# Changing a nanobody against bleomycin resistance protein

The target is a bacterial bleomycin resistance protein: MNASRMNPILPVSDLPHVVAVLTSILGRRATFVDGERWAQFDLGGGRLALAAGGAAEDGPALAVKVSRLDATVARLRADGYRVGDTGRGPHERSATVTVDGATGWSVVLYEPLEP

The starting binder is a nanobody: EVQLVESGGGLVQAGDSLRLSCTASGRLSSSYAMAWFRQAPGKEREFVSVISWSSGPPDYADSVRGRFSISADSAKNTVYLQMNSLKPEDTAVYYCAVGEDFSPGGWYGPGDDFHWGQGTQVTVSS

Predicted starting complex, target first:
């Protein structure tokens, strides 16, 4: 199995407020927060990340963990799909797939870096 | 399964120092980070510090930067949190965590890849 995880990342402008609203709806606290820039909730196997500040500028995304990023990107391009350049973050490699340009959200494929 | 054992908590006075340690045992993935979080009564569990075995310098929450220092002994699978100049606001249960997945834009993984310890109480009296 190439893909092992999907997690939505939603941009927010007022993280404490959204965390409070979701805490009320879900009846549980966030799994963790990092200041006013990131929060994460887990429920019933589902996972949601909330991004604020600079991280929110990337817009809504569905992050998909894959085990073979380069092969997945090559296959998608061969099939005619638009995939951006492979980027490298501190802990992962990633590539953004344009799924529906009209709606402003994306799929971000990521593969953790090997130690 | 991964098991995490924190130690080093206690009751201290403002201005004192404490050193927390956390030892991981069991099966770990090929890439991971170890982190400290803390939770005061009635508040969310909040990020304190993180260190990765594989990349990047350690990072800290703004509220502790310059006072707390994270370090690691990879031979012992142990991470340490040196807490200096403690304040009453630092009173919390401190949790060790291991994270193996990273989302785009950061060190954070999805939450079910954080394995949490049982926590160690730190109480700072004024």
């Amino acid at each position: 199995m190439n893909a092992s995880r999907m997690n939505p990342i939603l941009p927010v402008s007022d993280l404490p407020h959204v965390v409070a609203v979701l805490t009320s709806i879900l009846g549980r606290r966030a799994t963790f927060v990092d200041g006013e820039r990131w929060a994460q909730f887990d429920l019933g196997g589902g996972r949601l990340a909330l991004a604020a500040g600079g991280a929110a500028e990337d817009g809504p995304a569905l992050a998909v963990k894959v085990s073979r990023l380069d092969a997945t990107v090559a296959r998608l391009r061969a099939d005619g799909y638009r995939v951006g350049d492979t980027g490298r973050g501190p802990h992962e490699r990633s590539a953004t797939v344009t799924v529906d340009g009209a709606t402003g959200w994306s799929v971000v494929l990521y593969e953790p870096l090997e130690p | 399964e991964v098991q995490l054992v924190e130690s080093g908590g206690g009751l201290v006075q403002a201005g004192d120092s404490l050193r927390l340690s956390c030892t991981a045992s069991g099966r770990l993935s090929s890439s991971y980070a170890m982190a400290w979080f803390r939770q005061a009564p009635g508040k969310e569990r909040e990020f304190v510090s993180v260190i990765s075995w594989s990349s990047g310098p350690p990072d800290y929450a703004d509220s502790v930067r310059g006072r707390f220092s994270i370090s690691a002994d990879s031979a012992k699978n142990t991470v340490y949190l040196q807490m200096n100049s403690l304040k009453p606001e630092d009173t919390a249960v401190y949790y060790c965590a291991v994270g193996e997945d990273f989302s785009p834009g950061g060190w954070y993984g999805p939450g079910d890849d954080f394995h949490w310890g049982q926590g160690t109480q730190v109480t700072v009296s004024s």

Every structure and outcome here is a computed prediction, untested by experiment. Numbering is sequential along each chain, with no antibody scheme.

The binder's framework residues R45 and F47 form backbone hydrogen bonds with target strand residue V33, and its E44 makes a salt bridge with target R29. In the CDR3 loop, D101 pairs with target R5 and K65, F102 and W107 meet target H91, and Y108 rests against target F32 and W38. This design is the first running best.

## Trial 1: S52G

Problem: Would S52G bind better or worse than the running best?

Solution: Better, by prediction, so it is carried forward. In CDR2, S52 only grazes target H91, and glycine makes no steady contact. Binder F114 also leaves target F32. The contacts do not explain the gain.

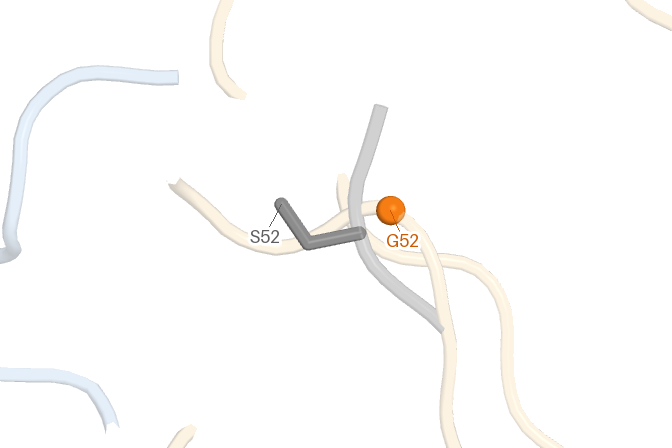
S52G, old binder overlaid on the new pose, with the old side chain gray and the new orange; no target residue (blue in close-ups) is near enough to draw. Each close-up shows one of several predicted models, with close polar atoms joined by dashes; a bond that most other predictions lack is treated as absent in the text.

## Trial 2: D101S and G111D

Problem: Is D101S with G111D an upgrade?

Solution: More of a predicted sidegrade, so the running best stands. Serine trades D101's contacts with target R5, K65 and Y110 for packing against target H91, while D111 only brushes target arginines. The salt bridge from 101 to target R5 appears dispensable.

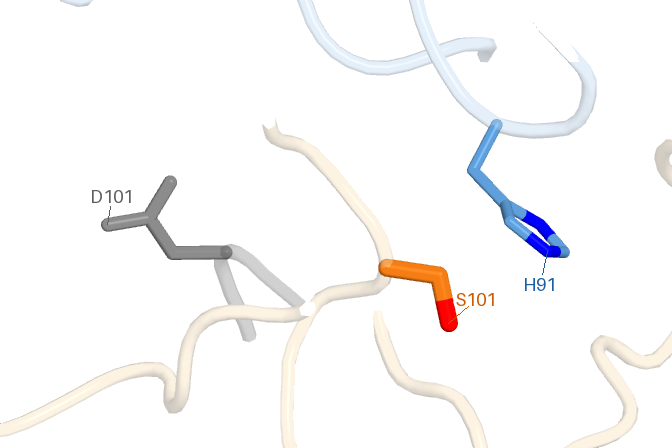
D101S with target H91, old binder overlaid on the new pose.

## Trial 3: P104S and Y108L

Problem: What happens to binding with P104S and Y108L?

Solution: Predicted binding stays put, and neither change is kept. CDR3 position 104 touches the target only lightly either way. Y108 lies against target A63 and Y110, whereas leucine meets target N7, perhaps an even exchange.

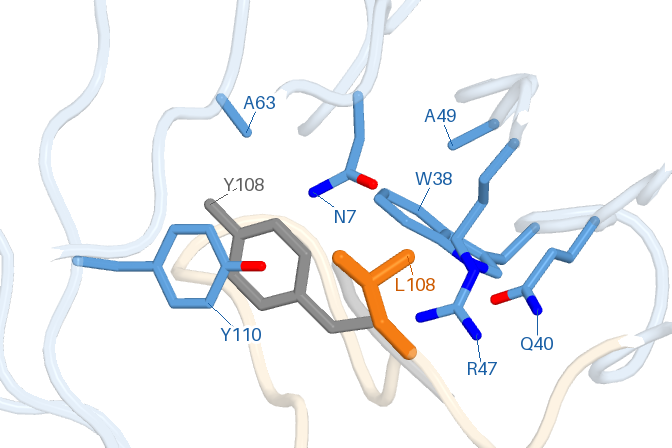
Y108L with target residues including N7, A63 and Y110.

## Trial 4: S54K, G106N and D112Y

Problem: How does binding shift, if at all, with S54K, G106N and D112Y?

Solution: It shifts downward in the prediction. K54 loses serine's contact with target P115, and N106 loses glycine's faint one with target W38. The pose moves, and Y112 reaches target F32, with backbone hydrogen bonds to target Q40 and R47. No single change can be blamed.

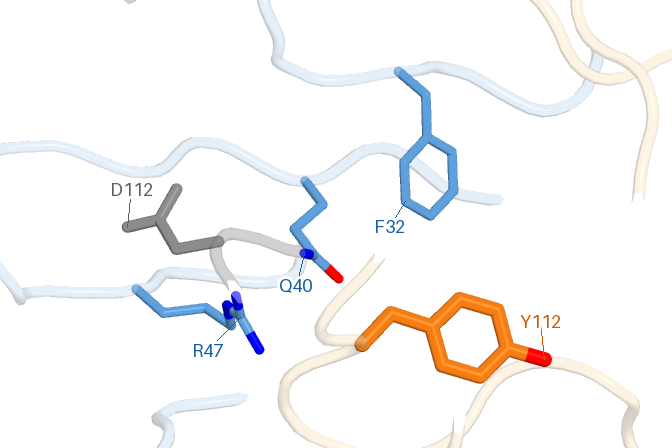
D112Y with target F32, Q40 and R47, old binder overlaid on the new pose.

## Trial 5: D59V and S103N

Problem: What is the likely effect of D59V with S103N?

Solution: Likely a large loss in predicted binding. Beforehand, D59 in CDR2 skims target H91 and S103 hydrogen-bonds to target E92. The longer asparagine may disrupt that bond, but the variant cannot be placed reliably, leaving the cause open.

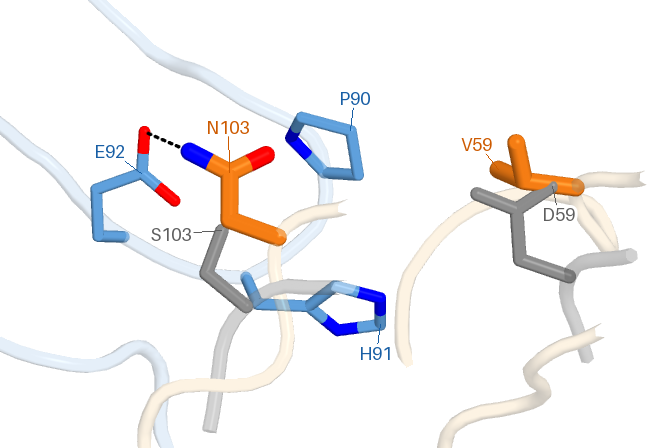
S103N and D59V with target P90, H91 and E92.

## Trial 6: G105H, Y108I and P110L

Problem: Should G105H, Y108I and P110L be prioritized?

Solution: No particular reason; predicted binding is about unchanged, and the running best stands. H105 finds no steady partner. I108 keeps tyrosine's contact with target Y110 but loses target A63. L110, like proline, meets target F32, and adds backbone hydrogen bonds to target Q40 and R47.

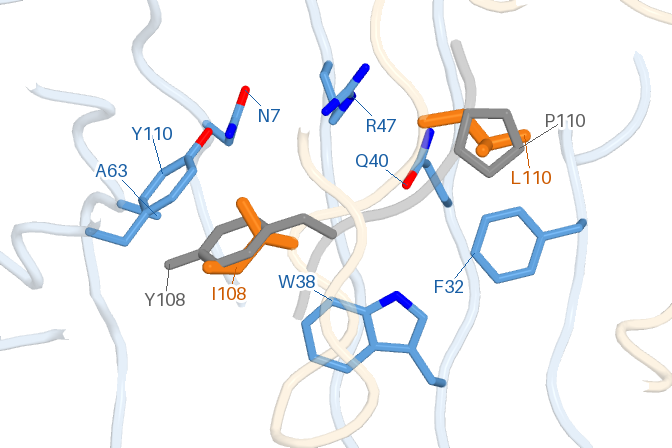
Y108I and P110L with target residues including F32, Q40, R47 and Y110.

## Trial 7: S54M, G105F and P110F

Problem: Would S54M, G105F and P110F bind better or worse than the running best?

Solution: Better, by prediction, and all three are carried forward. M54 retains the contact with target P115, while F110 touches target F32 more loosely than proline does. F105 settles against target I9, which glycine does not reach. That nonpolar pairing plausibly helps, though its effect is not isolated.

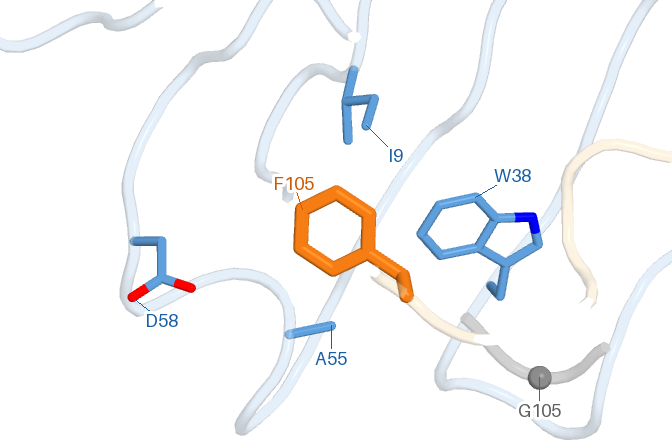
G105F with target I9, W38, A55 and D58, old binder overlaid on the new pose.

## Trial 8: Y108R

Problem: Is Y108R an upgrade?

Solution: No, a predicted downgrade. Y108 now lies against target F32 and W38; arginine keeps only W38, and the pose moves. Since leucine and isoleucine appear in earlier, roughly neutral variants, the trouble may be placing a charge on this aromatic patch.

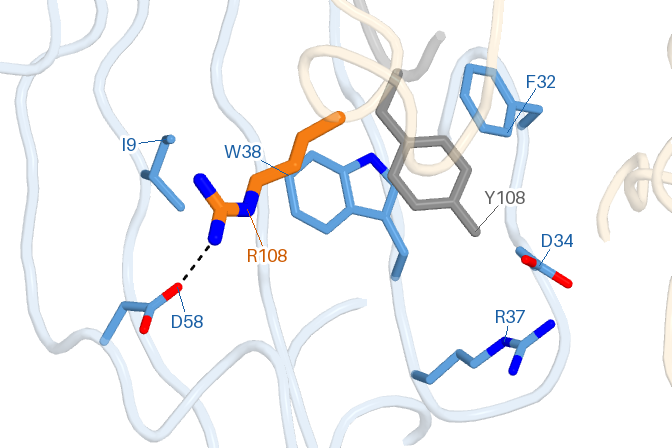
Y108R with target residues including F32, R37 and W38.

## Trial 9: D112L

Problem: What happens to binding with D112L?

Solution: Predicted binding decreases. D112 only grazes target D42 and G45, while L112 gains a backbone hydrogen bond to target R47, so lost contacts are no explanation. An acid may simply suit the nearby target arginines better.

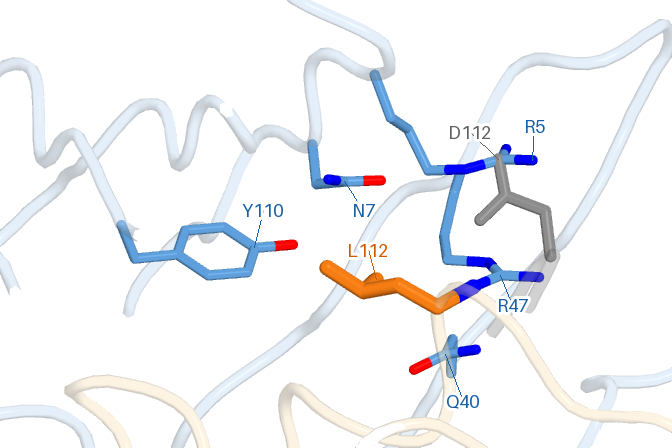
D112L with target residues including R5 and R47, old binder overlaid on the new pose.

## Trial 10: E100R, F105Y and F110Y

Problem: How does binding shift, if at all, with E100R, F105Y and F110Y?

Solution: It shifts sharply downward in the prediction. The pose moves, and position 100 leaves the vicinity of target K65 for target L113 and P115. Y105 abandons target I9 for R37, and binder Y110 meets target W38. Both the charge reversal near a lysine and the added hydroxyls could contribute.

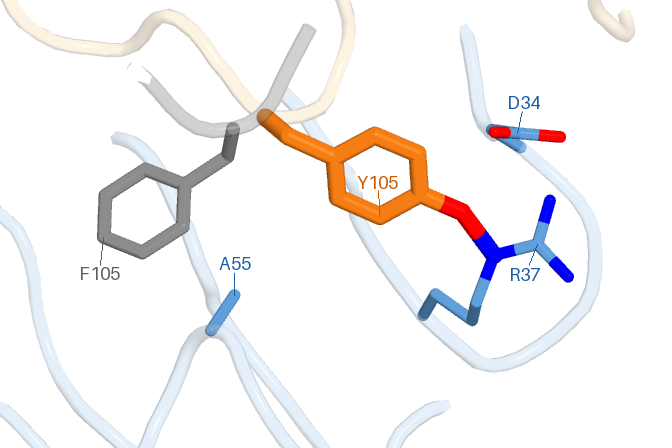
F105Y with target D34, R37 and A55, old binder overlaid on the new pose.

## Trial 11: P104F and W107R

Problem: What is the likely effect of P104F with W107R?

Solution: Likely a loss in predicted binding. F104 spreads across target I9, A63, E92, V108 and Y110, where proline only skims E92. R107 exchanges tryptophan's packing against target F32 for a salt bridge with target D34, but sits near target R37. Repulsion there, or losing proline's rigidity, may outweigh the new contacts.

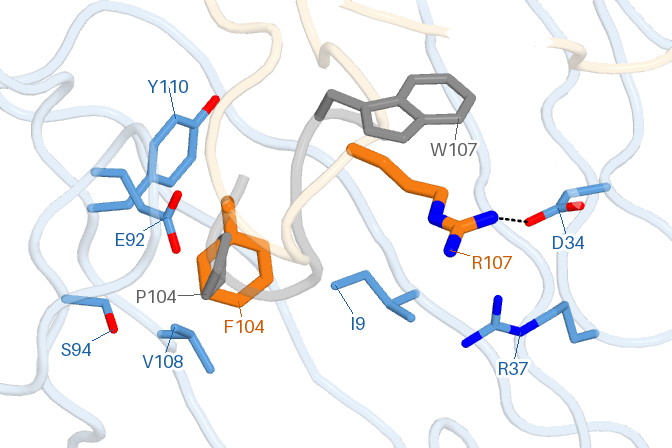
P104F and W107R with target residues including I9, D34, R37 and V108.

## Trial 12: F102I, F105I and D112I

Problem: Should F102I, F105I and D112I be prioritized?

Solution: No; predicted binding falls. In a shifted pose, I102 loosens the contact with target H91, I105 loses target I9, and I112 makes a backbone hydrogen bond to target Q40. Isoleucine may lack the rings' reach, though replacing D112 is already unfavorable in trial 9.

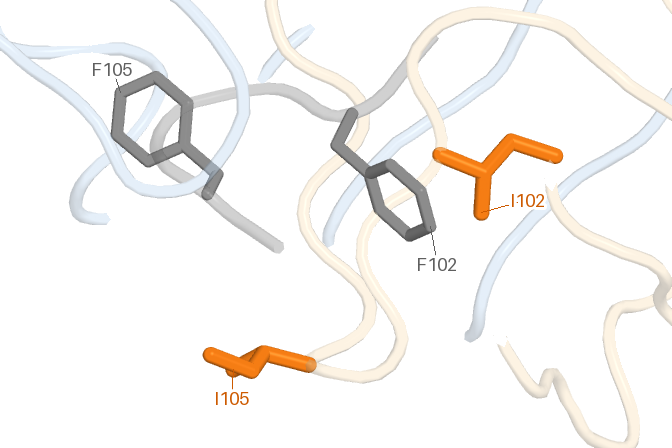
F105I and F102I, old binder overlaid on the new pose, with no target residue near enough to draw.

## Trial 13: F110Y

Problem: Would F110Y bind better or worse than the running best?

Solution: Worse, by prediction. F110 makes only glancing contacts, whereas tyrosine packs against target R5 and R47 and hydrogen-bonds to both, using its backbone for R47. These contacts do not explain the loss, though stripping water from a hydroxyl can be costly.

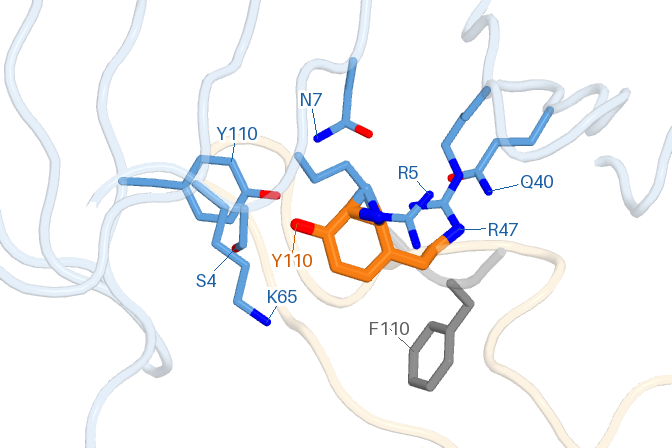
F110Y with target residues including R5, Q40 and R47.

## Trial 14: P104I and Y108L

Problem: Is P104I with Y108L an upgrade?

Solution: No, a predicted downgrade. I104 gains target I9, V108 and Y110. L108 keeps target W38 and makes a backbone hydrogen bond to target R47, but loses target F32. As in trial 11, extra bulk at 104 brings contacts without an overall benefit.

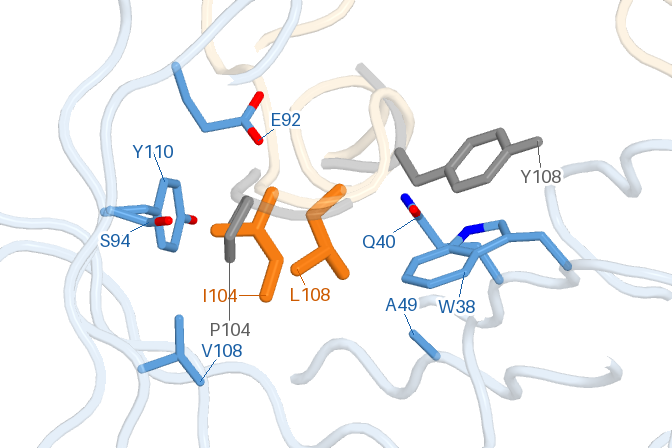
Y108L and P104I with target residues including W38, V108 and Y110.

## Trial 15: D101W and W107G

Problem: What happens to binding with D101W and W107G?

Solution: Predicted binding increases, and both are carried forward. D101 by now only skims target K65 and Y110; W101 packs against target F32 and H91, while G107 gives up F32. The pose moves, bringing binder F47 onto target F32 and binder F102 onto target K65 and Y110. The new tryptophan seems to take over the old one's role.

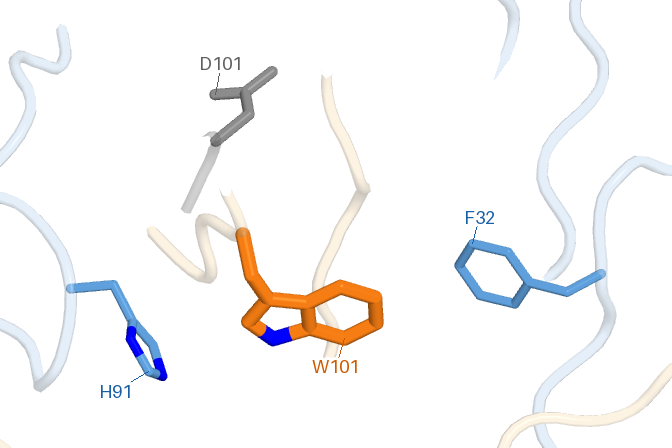
D101W with target F32 and H91, old binder overlaid on the new pose.

## Trial 16: G52E, F102W and F110A

Problem: How does binding shift, if at all, with G52E, F102W and F110A?

Solution: It shifts far downward in the prediction. E52 presses against target H91, and W102 trades target K65 and P112 for contacts including target N7 and I9. Alanine forfeits F110's packing against target N7, W38, R47 and A63, and binder W101 leaves target F32. The lost aromatic packing may be responsible, but the changes cannot be separated.

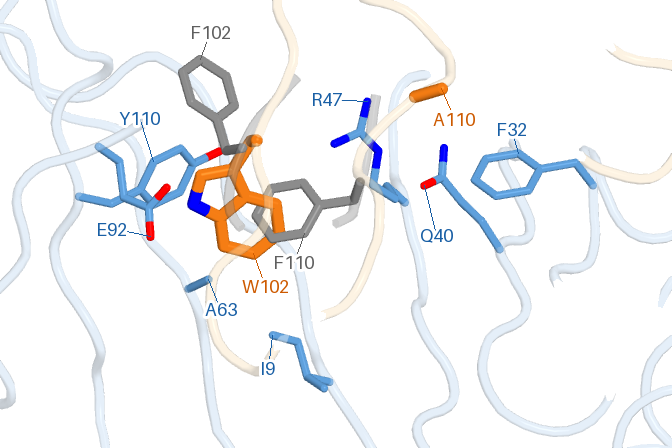
F102W and F110A with target residues including I9, R47, A63 and Y110.

## Trial 17: W101D

Problem: What is the likely effect of W101D?

Solution: Likely a loss in predicted binding. Aspartate forms a salt bridge with target K65 but surrenders target F32 and H91. The pose moves, and binder F102 loses target K65, Y110 and P112. This isolates position 101: with G107 present, tryptophan is favored, probably for its broad packing surface.

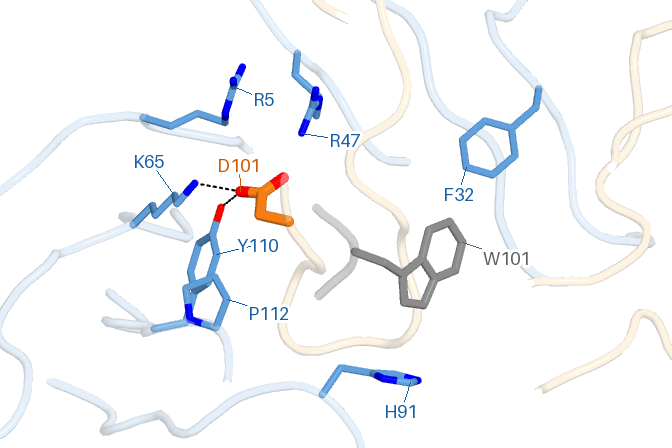
W101D with target residues including F32, K65, H91 and P112.

## What this target wants

The overall best, from trial 15, carries S52G, S54M, D101W, G105F, W107G and P110F: EVQLVESGGGLVQAGDSLRLSCTASGRLSSSYAMAWFRQAPGKEREFVSVIGWMSGPPDYADSVRGRFSISADSAKNTVYLQMNSLKPEDTAVYYCAVGEWFSPFGGYGFGDDFHWGQGTQVTVSS

Its predicted binding is far better than the start's, with moderate confidence in the interface.

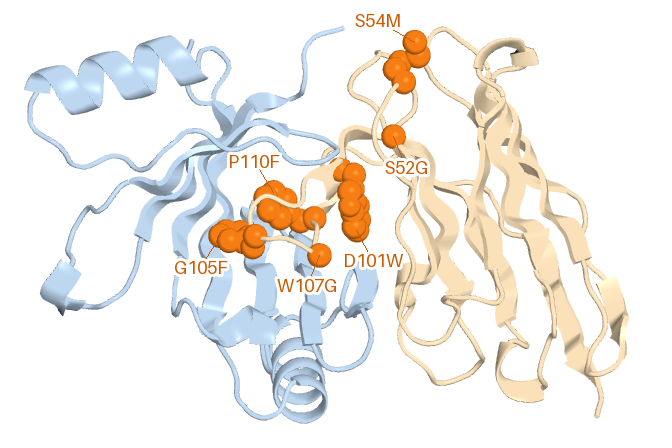
The final complex, target pale blue and binder pale orange, with changed side chains as orange spheres.

The predictions favor a framework paired with target V33 and an aromatic CDR3 laid across the target's strands. Binder W101 covers target F32 and H91, F102 meets target K65, Y110 and P112, F105 covers target I9, A61, A63 and V108, Y108 meets target R37 and W38, and F110 lies against target N7, W38, R47 and A63. Single changes support the choices at 101, 108 and 110; those at 102 and 105 rest on combined changes.

The predictions also favor glycine at binder position 52 and acids facing the target's basic residues: binder E100, D112 and D113 form salt bridges among target R5, R47 and K65. They disfavor arginine at 108, tyrosine at 110, nonpolar replacements for D112 and, less certainly, bulk at 104 or the D59V and S103N pair.